Nanobody binding to ferrous iron transport protein A

The site on ferrous iron transport protein A from Bacillota posed a mixed chemical problem. Its helices and strands presented greasy side chains right beside acidic, basic and amide groups, so a binder had to cover nonpolar surface without stranding polar atoms away from water. The binder was a 125-residue nanobody, and both chains are numbered sequentially here, with no antibody numbering scheme. Every structure and outcome below was computed, and none was checked by experiment.

Target sequence: MPLTMVNVGEVNKIRKIGGNEETRRFLENLGFVAGSEVTVLSTIGGNVIVNIKDSRIAINQDMARHIMV

Starting nanobody: QVQLVESGGGVVQTGDSLMLSCTVSGHPFSILVMGWFRQTPRKQREFVAAIDNVFGELIYGNSVKGRFTVSRDNAKNMVYLRMNSLKPEDTAVYFCAVSLYFVGPQRRPDDYNYWGQGTQVTVSS

Predicted complex (target, then binder):
């Protein structure tokens, strides 16, 4: 399911990154890769705040929906 | 591809004001951070100012605090730097930079995804 549909606070494992090649490279460079753990910490004004590889990162929902868990 | 175009640079006198602007285009996602850096020939890029679209926070480098103001126009994808009380030490190439993500206070160049080509600001005595 897309990361935008998970419950806040749940640890999820990334299954794949969708979208075009540019989107996949961008997300992978931030640490969103298959097999990595990701946790949604909150949502603010169309942005998703996540924990990935012990870093807090905010990305917009359009970007977050490409992260499949 | 993402393009950033700075404008408003030039030669001014000590004590003058100047406004820089930067237009951002070609990005597939909303911009989350817009910032300004500057560089002189002998130094690394120095953080000047930034504004985020997550919390709406403004951050400034210590050397410009109280004199410079950063702002943005989200509808036009523009970021501005208003520079007041300019000093010769402010002479530099000024770069705008943007990030499609936010990791807290983004003062380091490595935190920014896309960069403009820079615009020269020269402050004469």
């Amino acid at each position: 399911m897309p990361l935008t549909m998970v419950n806040v606070g749940e640890v999820n494992k990334i299954r794949k990154i969708g979208g075009n090649e540019e989107t996949r490279r961008f997300l992978e460079n931030l640490g969103f890769v298959a097999g990595s753990e990701v946790t949604v910490l909150s949502t603010i004004g169309g942005n998703v705040i996540v924990n990935i590889k012990d870093s807090r990162i905010a990305i917009n929902q359009d970007m977050a929906r490409h992260i499949m868990v | 591809q993402v393009q950033l175009v700075e404008s408003g640079g030039g030669v001014v006198q000590t004590g003058d004001s100047l406004m820089l602007s930067c237009t951002v285009s070609g990005h597939p996602f909303s911009i989350l951070v817009m910032g300004w850096f500057r560089q002189t020939p002998r130094k690394q890029r120095e953080f000047v100012a930034a504004i985020d679209n997550v919390f709406g926070e403004l951050i400034y480098g210590n050397s410009v605090k109280g004199r410079f103001t950063v702002s943005r126009d989200n509808a036009k994808n523009m970021v501005y730097l208003r520079m007041n009380s300019l000093k010769p030490e402010d002479t530099a190439v000024y770069f705008c930079a943007v990030s499609l993500y936010f990791v807290g206070p983004q003062r380091r160049p490595d935190d920014y995804n896309y960069w403009g080509q820079g615009t020269q600001v020269t402050v004469s005595s």

The starting design had no reliably modelled position on the target. It served as the running best at the outset, and each candidate was built from the running best and compared with it. All edits were to the binder.

The first candidate carried S30E in CDR1, and predicted affinity fell. Glutamate replaced a small hydroxyl side chain with a longer, negatively charged one. Neither version settled convincingly on the target, so there were no contacts to explain the difference, and the starting design was kept.

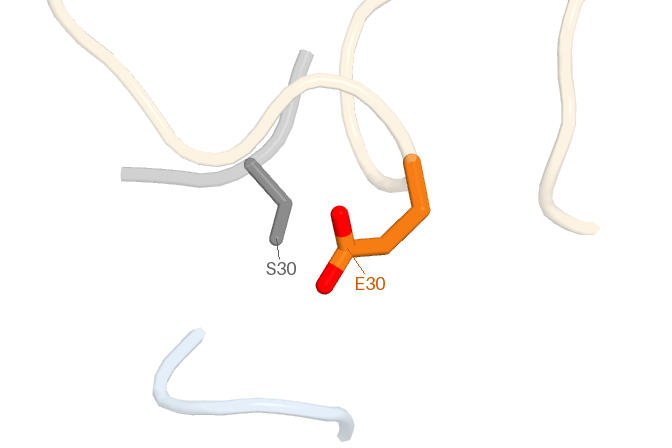
S30E, with the old binder laid onto the new pose and no target residue near enough to draw; close-ups show the old side chain in gray, the new one in orange and target residues in blue. Here and below, any dashes link polar atoms that lie close in one sampled model; the text goes by what most predictions agree on, which may be fewer bonds.

With V103R/N113M, both in CDR3, predicted affinity rose. A defined complex appeared where there had been none, with binder Arg103 lying against target Ile57 and binder Met113 against target Phe26. Methionine is flexible and nonpolar, and arginine has a hydrocarbon stem beneath its charge, so either could plausibly have covered these greasy residues. Their separate contributions were unknown, and the pair became part of the running best.

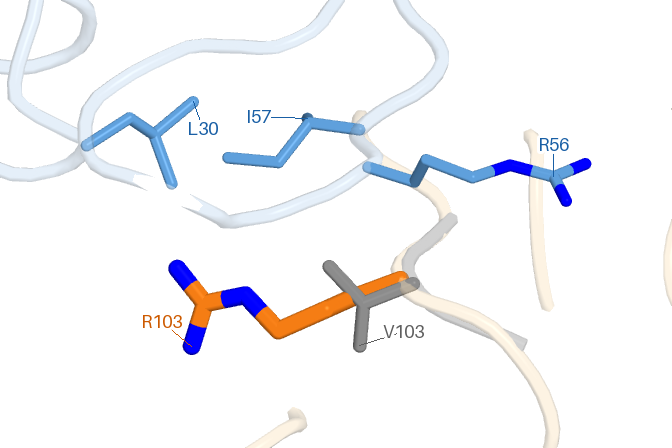
V103R beside target Leu30, Arg56 and Ile57.

Next came F55Y/F102L/M113N, which raised predicted affinity. In CDR2, binder Phe55 had touched target Ile44 and Ile49, whereas Tyr55 touched only Ile44. In CDR3, Leu102 gave up the phenylalanine's packing against target Ala58 but kept the hydrogen bond between the two backbones. The restored Asn113 still met target Phe26, so that contact did not require methionine. Elsewhere, binder Leu32 lost touch with target Asn47. This thinner set of contacts did not explain the gain, and no single edit could be credited. All three were carried forward.

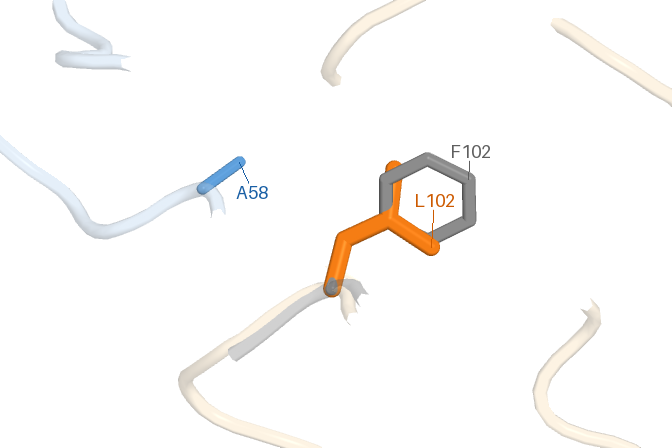
F102L next to target Ala58.

N113H on its own sent predicted affinity sharply down. Histidine rested against target Phe26 just as asparagine had, and binder Leu32 even regained target Asn47. The larger ring may have fitted the CDR3 loop poorly, but the contacts offered no clear cause. Asn113 stayed.

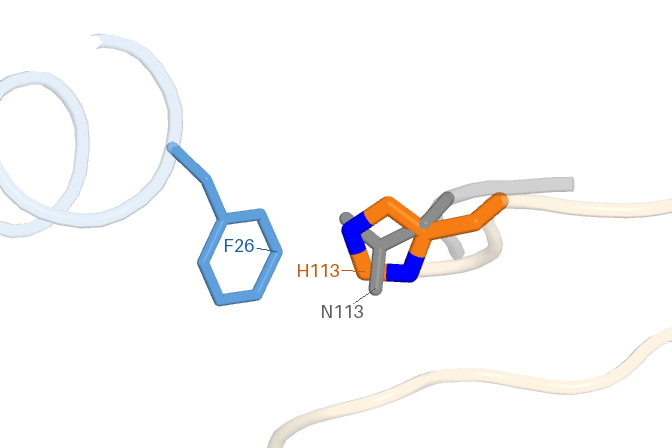
N113H alongside target Phe26.

The candidate S30Q/Y55L/R103Y changed all three loops, and predicted affinity fell steeply. In the running best, binder Ser30 lay against target Asn60, Tyr55 against target Ile44 and Arg103 against target Ile57. After the edits, the nanobody could no longer be placed with confidence. A longer amide at 30, the loss of a ring at 55 or a rigid ring at 103 could each have disturbed the fit, and the set was discarded.

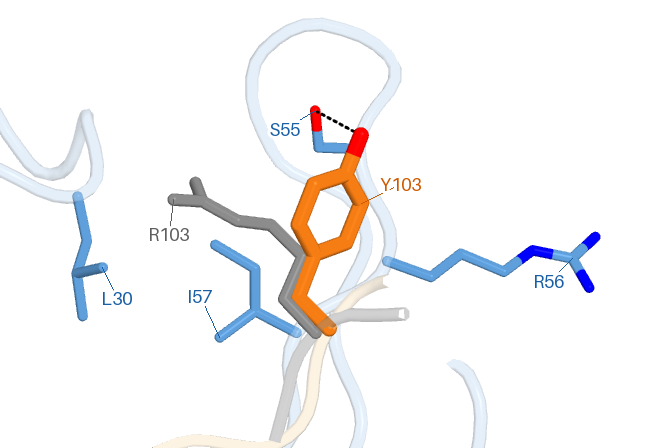
R103Y with target Leu30, Ser55, Arg56 and Ile57.

Predicted affinity also dropped far for F29V/R103Y/N113I. Binder Phe29 in CDR1 had spread across target Thr23, Asp62, Met63 and His66, while Arg103 and Asn113 had met target Ile57 and Phe26. The variant yielded no dependable complex. Tyr103 had now featured in two large losses, which made it a suspect, although it was never tested alone. The running best was unchanged.

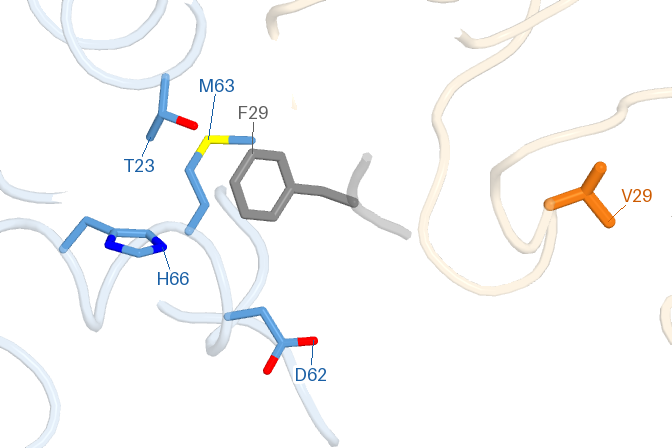
F29V near target Thr23, Asp62, Met63 and His66, with the variant laid onto the earlier design's pose.

The single edit F29S lifted predicted affinity. The ring's contacts with target Thr23, Asp62, Met63 and His66 gave way to a hydrogen bond from binder Ser29 to Asp62. Binder Leu32 recovered target Asn47, while binder Tyr101 slipped away from target Ile57. The patch under the ring was largely polar, and a likely reading was that a small hydroxyl suited it better than a bulky group that shielded a carboxylate without bonding to it. Ser29 was adopted.

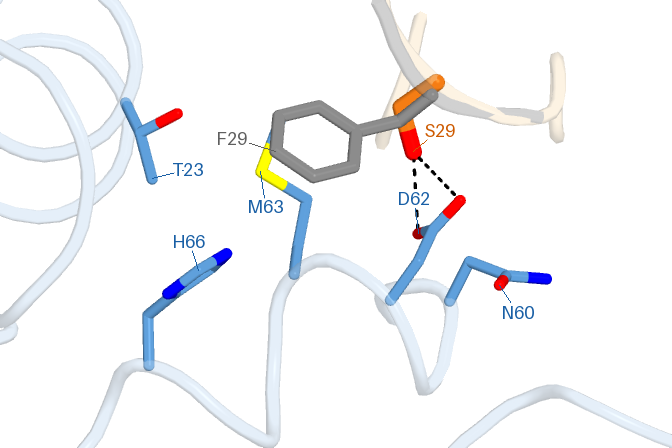
F29S among target Thr23, Asn60, Asp62, Met63 and His66.

V54Y/Y55W/Y101Q brought a large fall in predicted affinity. Binder Val54 in CDR2 had nestled against target Ile44, Asn47 and Ile49, with Tyr55 beside it on Ile44. In CDR3, Tyr101 had covered the target's helical residues Phe26 and Leu30. The candidate enlarged both CDR2 side chains and swapped an aromatic ring for an amide over a nonpolar patch. Its binding position became uncertain, and it was set aside.

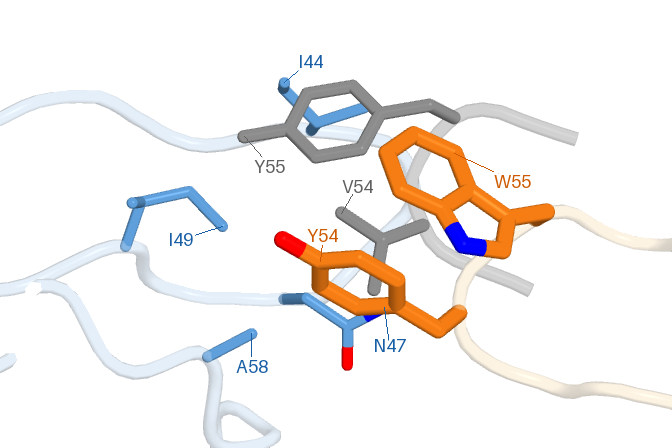
V54Y and Y55W facing target Ile44, Asn47, Ile49 and Ala58.

When V54Y was tried alone, predicted affinity again fell heavily. The valine's contacts with target Ile44, Asn47 and Ile49 were replaced by no trustworthy arrangement at all. This suggested that the space against the target's strands held a short branched side chain but not a tyrosine ring. The edit was enough to account for the previous loss, leaving the effects of Y55W and Y101Q unknown. Val54 was retained.

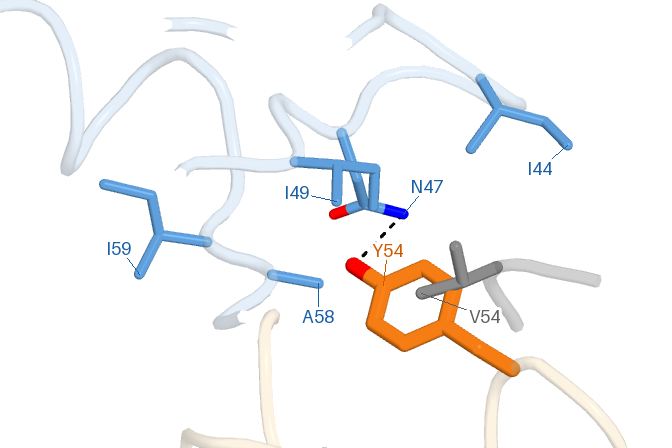
V54Y with target Ile44, Asn47, Ile49, Ala58 and Ile59.

For L32A/L100I/L102F, the result was a steep decline in predicted affinity. Binder Leu32 in CDR1 had reached target Asn47, Ala58 and Ile59. In CDR3, Leu100 had leaned on target Phe26, and Leu102 had made the backbone hydrogen bond to Ala58. No credible complex remained. Alanine was probably too short to fill the space Leu32 had occupied, but isoleucine also moved a branch closer to the backbone, and phenylalanine added bulk. The causes could not be separated, and all three leucines stayed.

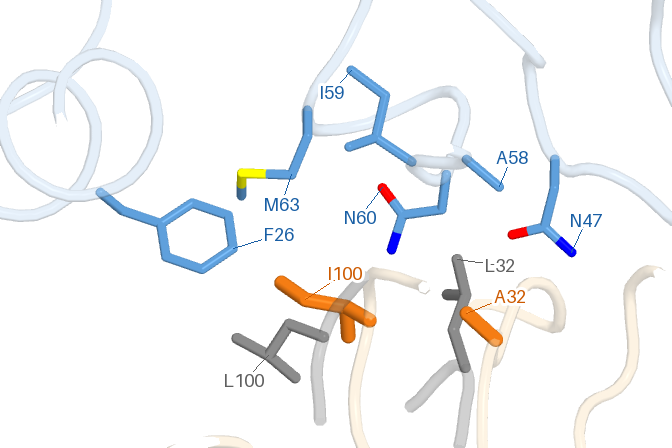
L100I and L32A with target Phe26, Asn47, Ala58, Ile59, Asn60 and Met63.

Predicted affinity rose with S30H/I31V/G56N. Binder Ser30 had only grazed target Asn60 and Asp62, whereas His30 lay against both and formed a hydrogen bond to Asp62. Histidine has more reach than serine and can donate a hydrogen bond to a carboxylate. Position 31 in CDR1 and position 56 in CDR2 made no lasting target contact before or after. His30 was thus the most plausible source of the gain, though indirect effects on loop shape could not be excluded. This candidate became the running best.

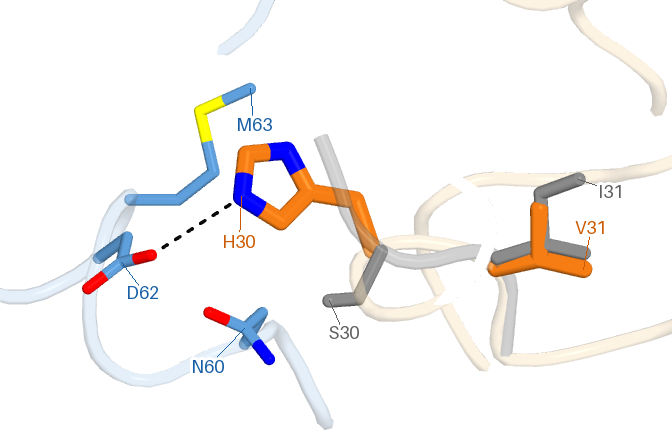
S30H and I31V near target Asn60, Asp62 and Met63.

S29I/H30N lowered predicted affinity. In the running best, binder Ser29 was by now linked to target Asn60 through a backbone hydrogen bond, and Ile29 held no consistent contact. Asn30 still touched Asn60 but lost the histidine's packing and hydrogen bond with Asp62. Losing these polar links probably explained the decline, though the share of each edit was unclear. Ser29 and His30 were kept.

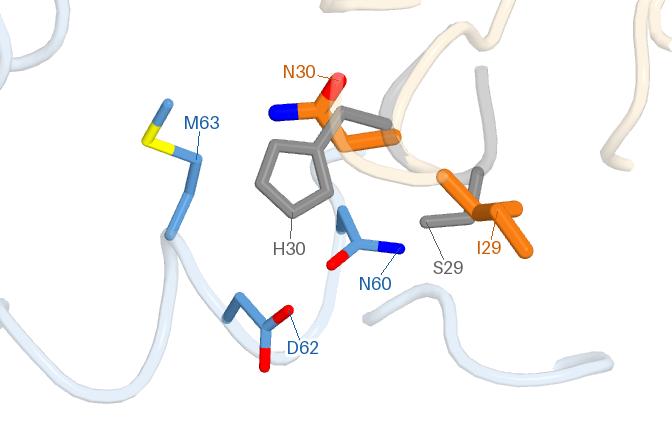
H30N and S29I beside target Asn60, Asp62 and Met63.

The pair Y55V/N113R cut predicted affinity severely. Binder Tyr55 had rested on target Ile44, and Asn113 had just brushed target Phe26. With the edits, the model could not settle on a binding position. Valine may have been too short to reach Ile44, or arginine too large for a position where histidine had already fared badly. Neither edit was kept.

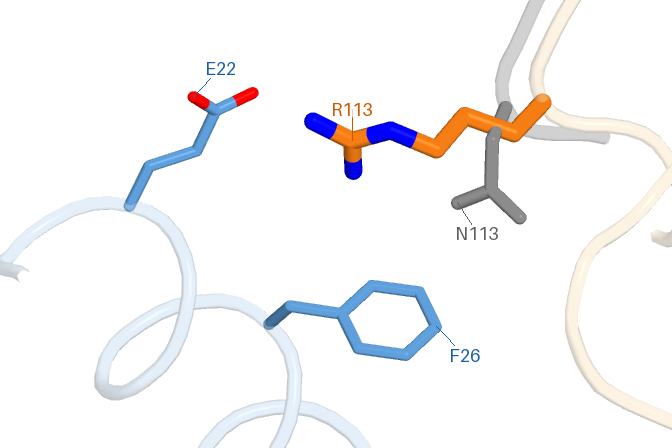
N113R near target Glu22 and Phe26.

R103Q left predicted affinity essentially level. Glutamine kept the arginine's contact with target Ile57 and added a hydrogen bond to target Ser55. The positive charge therefore seemed dispensable, and the shared feature that mattered may have been a flexible stem able to lie along the isoleucine. The new bond brought no net gain, so Arg103 remained.

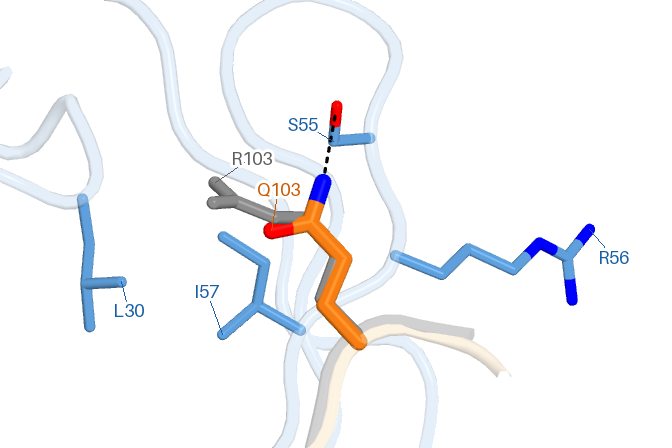
R103Q with target Leu30, Ser55, Arg56 and Ile57.

With L100I/Y101A/Y114F, all in CDR3, predicted affinity fell by a wide margin. Binder Ile100 still touched target Phe26, and Ala101 still touched target Phe26 and Leu30, though a methyl group offers far less surface than a ring. Phe114 lacked the hydroxyl of Tyr114 and lost its hydrogen bond to target Glu22, along with any steady contact. Elsewhere, binder Val54 picked up target Ala58 and binder Arg103 picked up target Leu30, while binder Ser29 lost its bond to Asn60. Thinner packing and missing hydrogen bonds were both plausible causes, and the candidate was dropped.

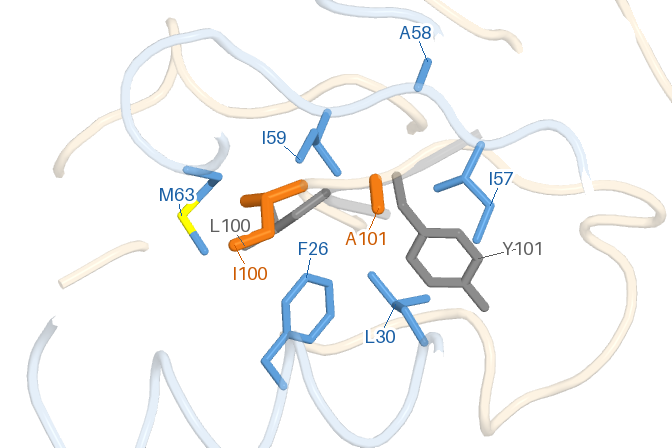
Y101A and L100I with target Phe26, Leu30, Ile57, Ala58, Ile59 and Met63.

L32F/V54P/Y55R produced a large drop in predicted affinity. Binder Leu32 had sat against target Asn47, Ala58, Ile59 and Asn60, Val54 against Ile44 and Ile49, and Tyr55 against Ile44. The variant had no well-defined place on the target. Phenylalanine may have crowded the strands, proline may have bent CDR2, and arginine put a charge by a nonpolar surface, but none was isolated. The running best stood.

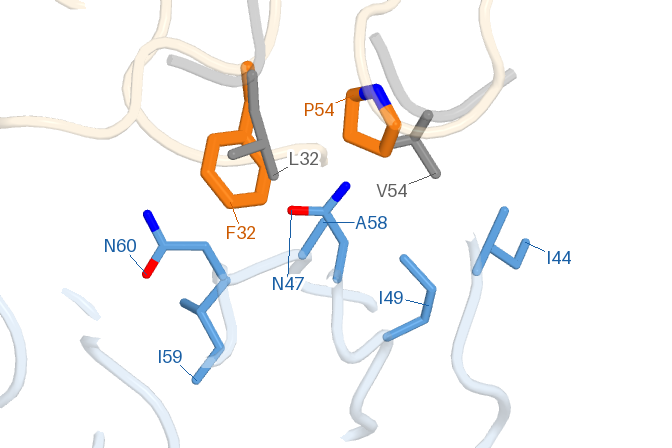
L32F and V54P facing target Ile44, Asn47, Ile49, Ala58, Ile59 and Asn60.

The best design overall was the one reached with S30H/I31V/G56N. It differed from the start by F29S/S30H/I31V/F55Y/G56N/F102L/V103R, and had a confidently modelled interface and far higher predicted affinity.

Final nanobody: QVQLVESGGGVVQTGDSLMLSCTVSGHPSHVLVMGWFRQTPRKQREFVAAIDNVYNELIYGNSVKGRFTVSRDNAKNMVYLRMNSLKPEDTAVYFCAVSLYLRGPQRRPDDYNYWGQGTQVTVSS

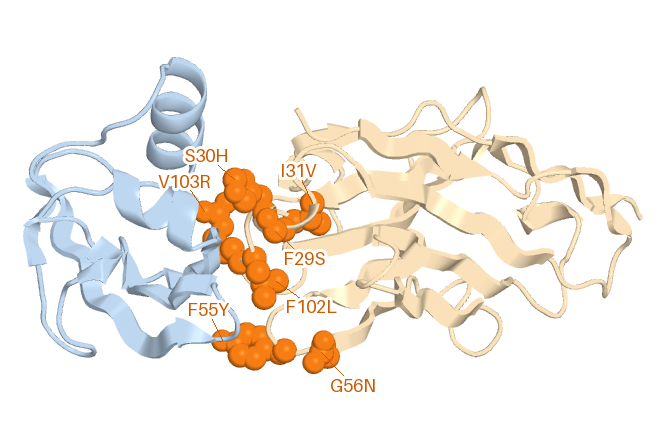
The whole final complex, with the target in pale blue, the binder in pale orange and the side chains that differ from the start as orange spheres.

Taken together, the predictions favored closely sized nonpolar contacts flanked by hydrogen bonds. On the strands, that meant a medium aliphatic side chain at binder position 32 against target Ala58 and Ile59, a compact valine at 54 against Ile44 and Ile49, and a tyrosine at 55 on Ile44. The backbone at binder position 102 paired with target Ala58, and a long, flexible arginine or glutamine at 103 lay along Ile57. On the helical side, binder Leu100 and Tyr101 covered the patch formed by target Phe26 and Leu30, and Tyr114 supplied a hydroxyl for Glu22. Near target Asn60 and Asp62, the models preferred a small polar serine at binder position 29 and a hydrogen-bonding histidine at 30.

The clearest things to avoid, each supported by a single-edit comparison, were phenylalanine at binder position 29, tyrosine at 54 and histidine in place of Asn113. The predictions also disfavored resizing Leu32, replacing Tyr55 or Tyr101, putting tyrosine at 103 and removing the hydroxyl of Tyr114, but those edits were only tested in combination and remained less certain.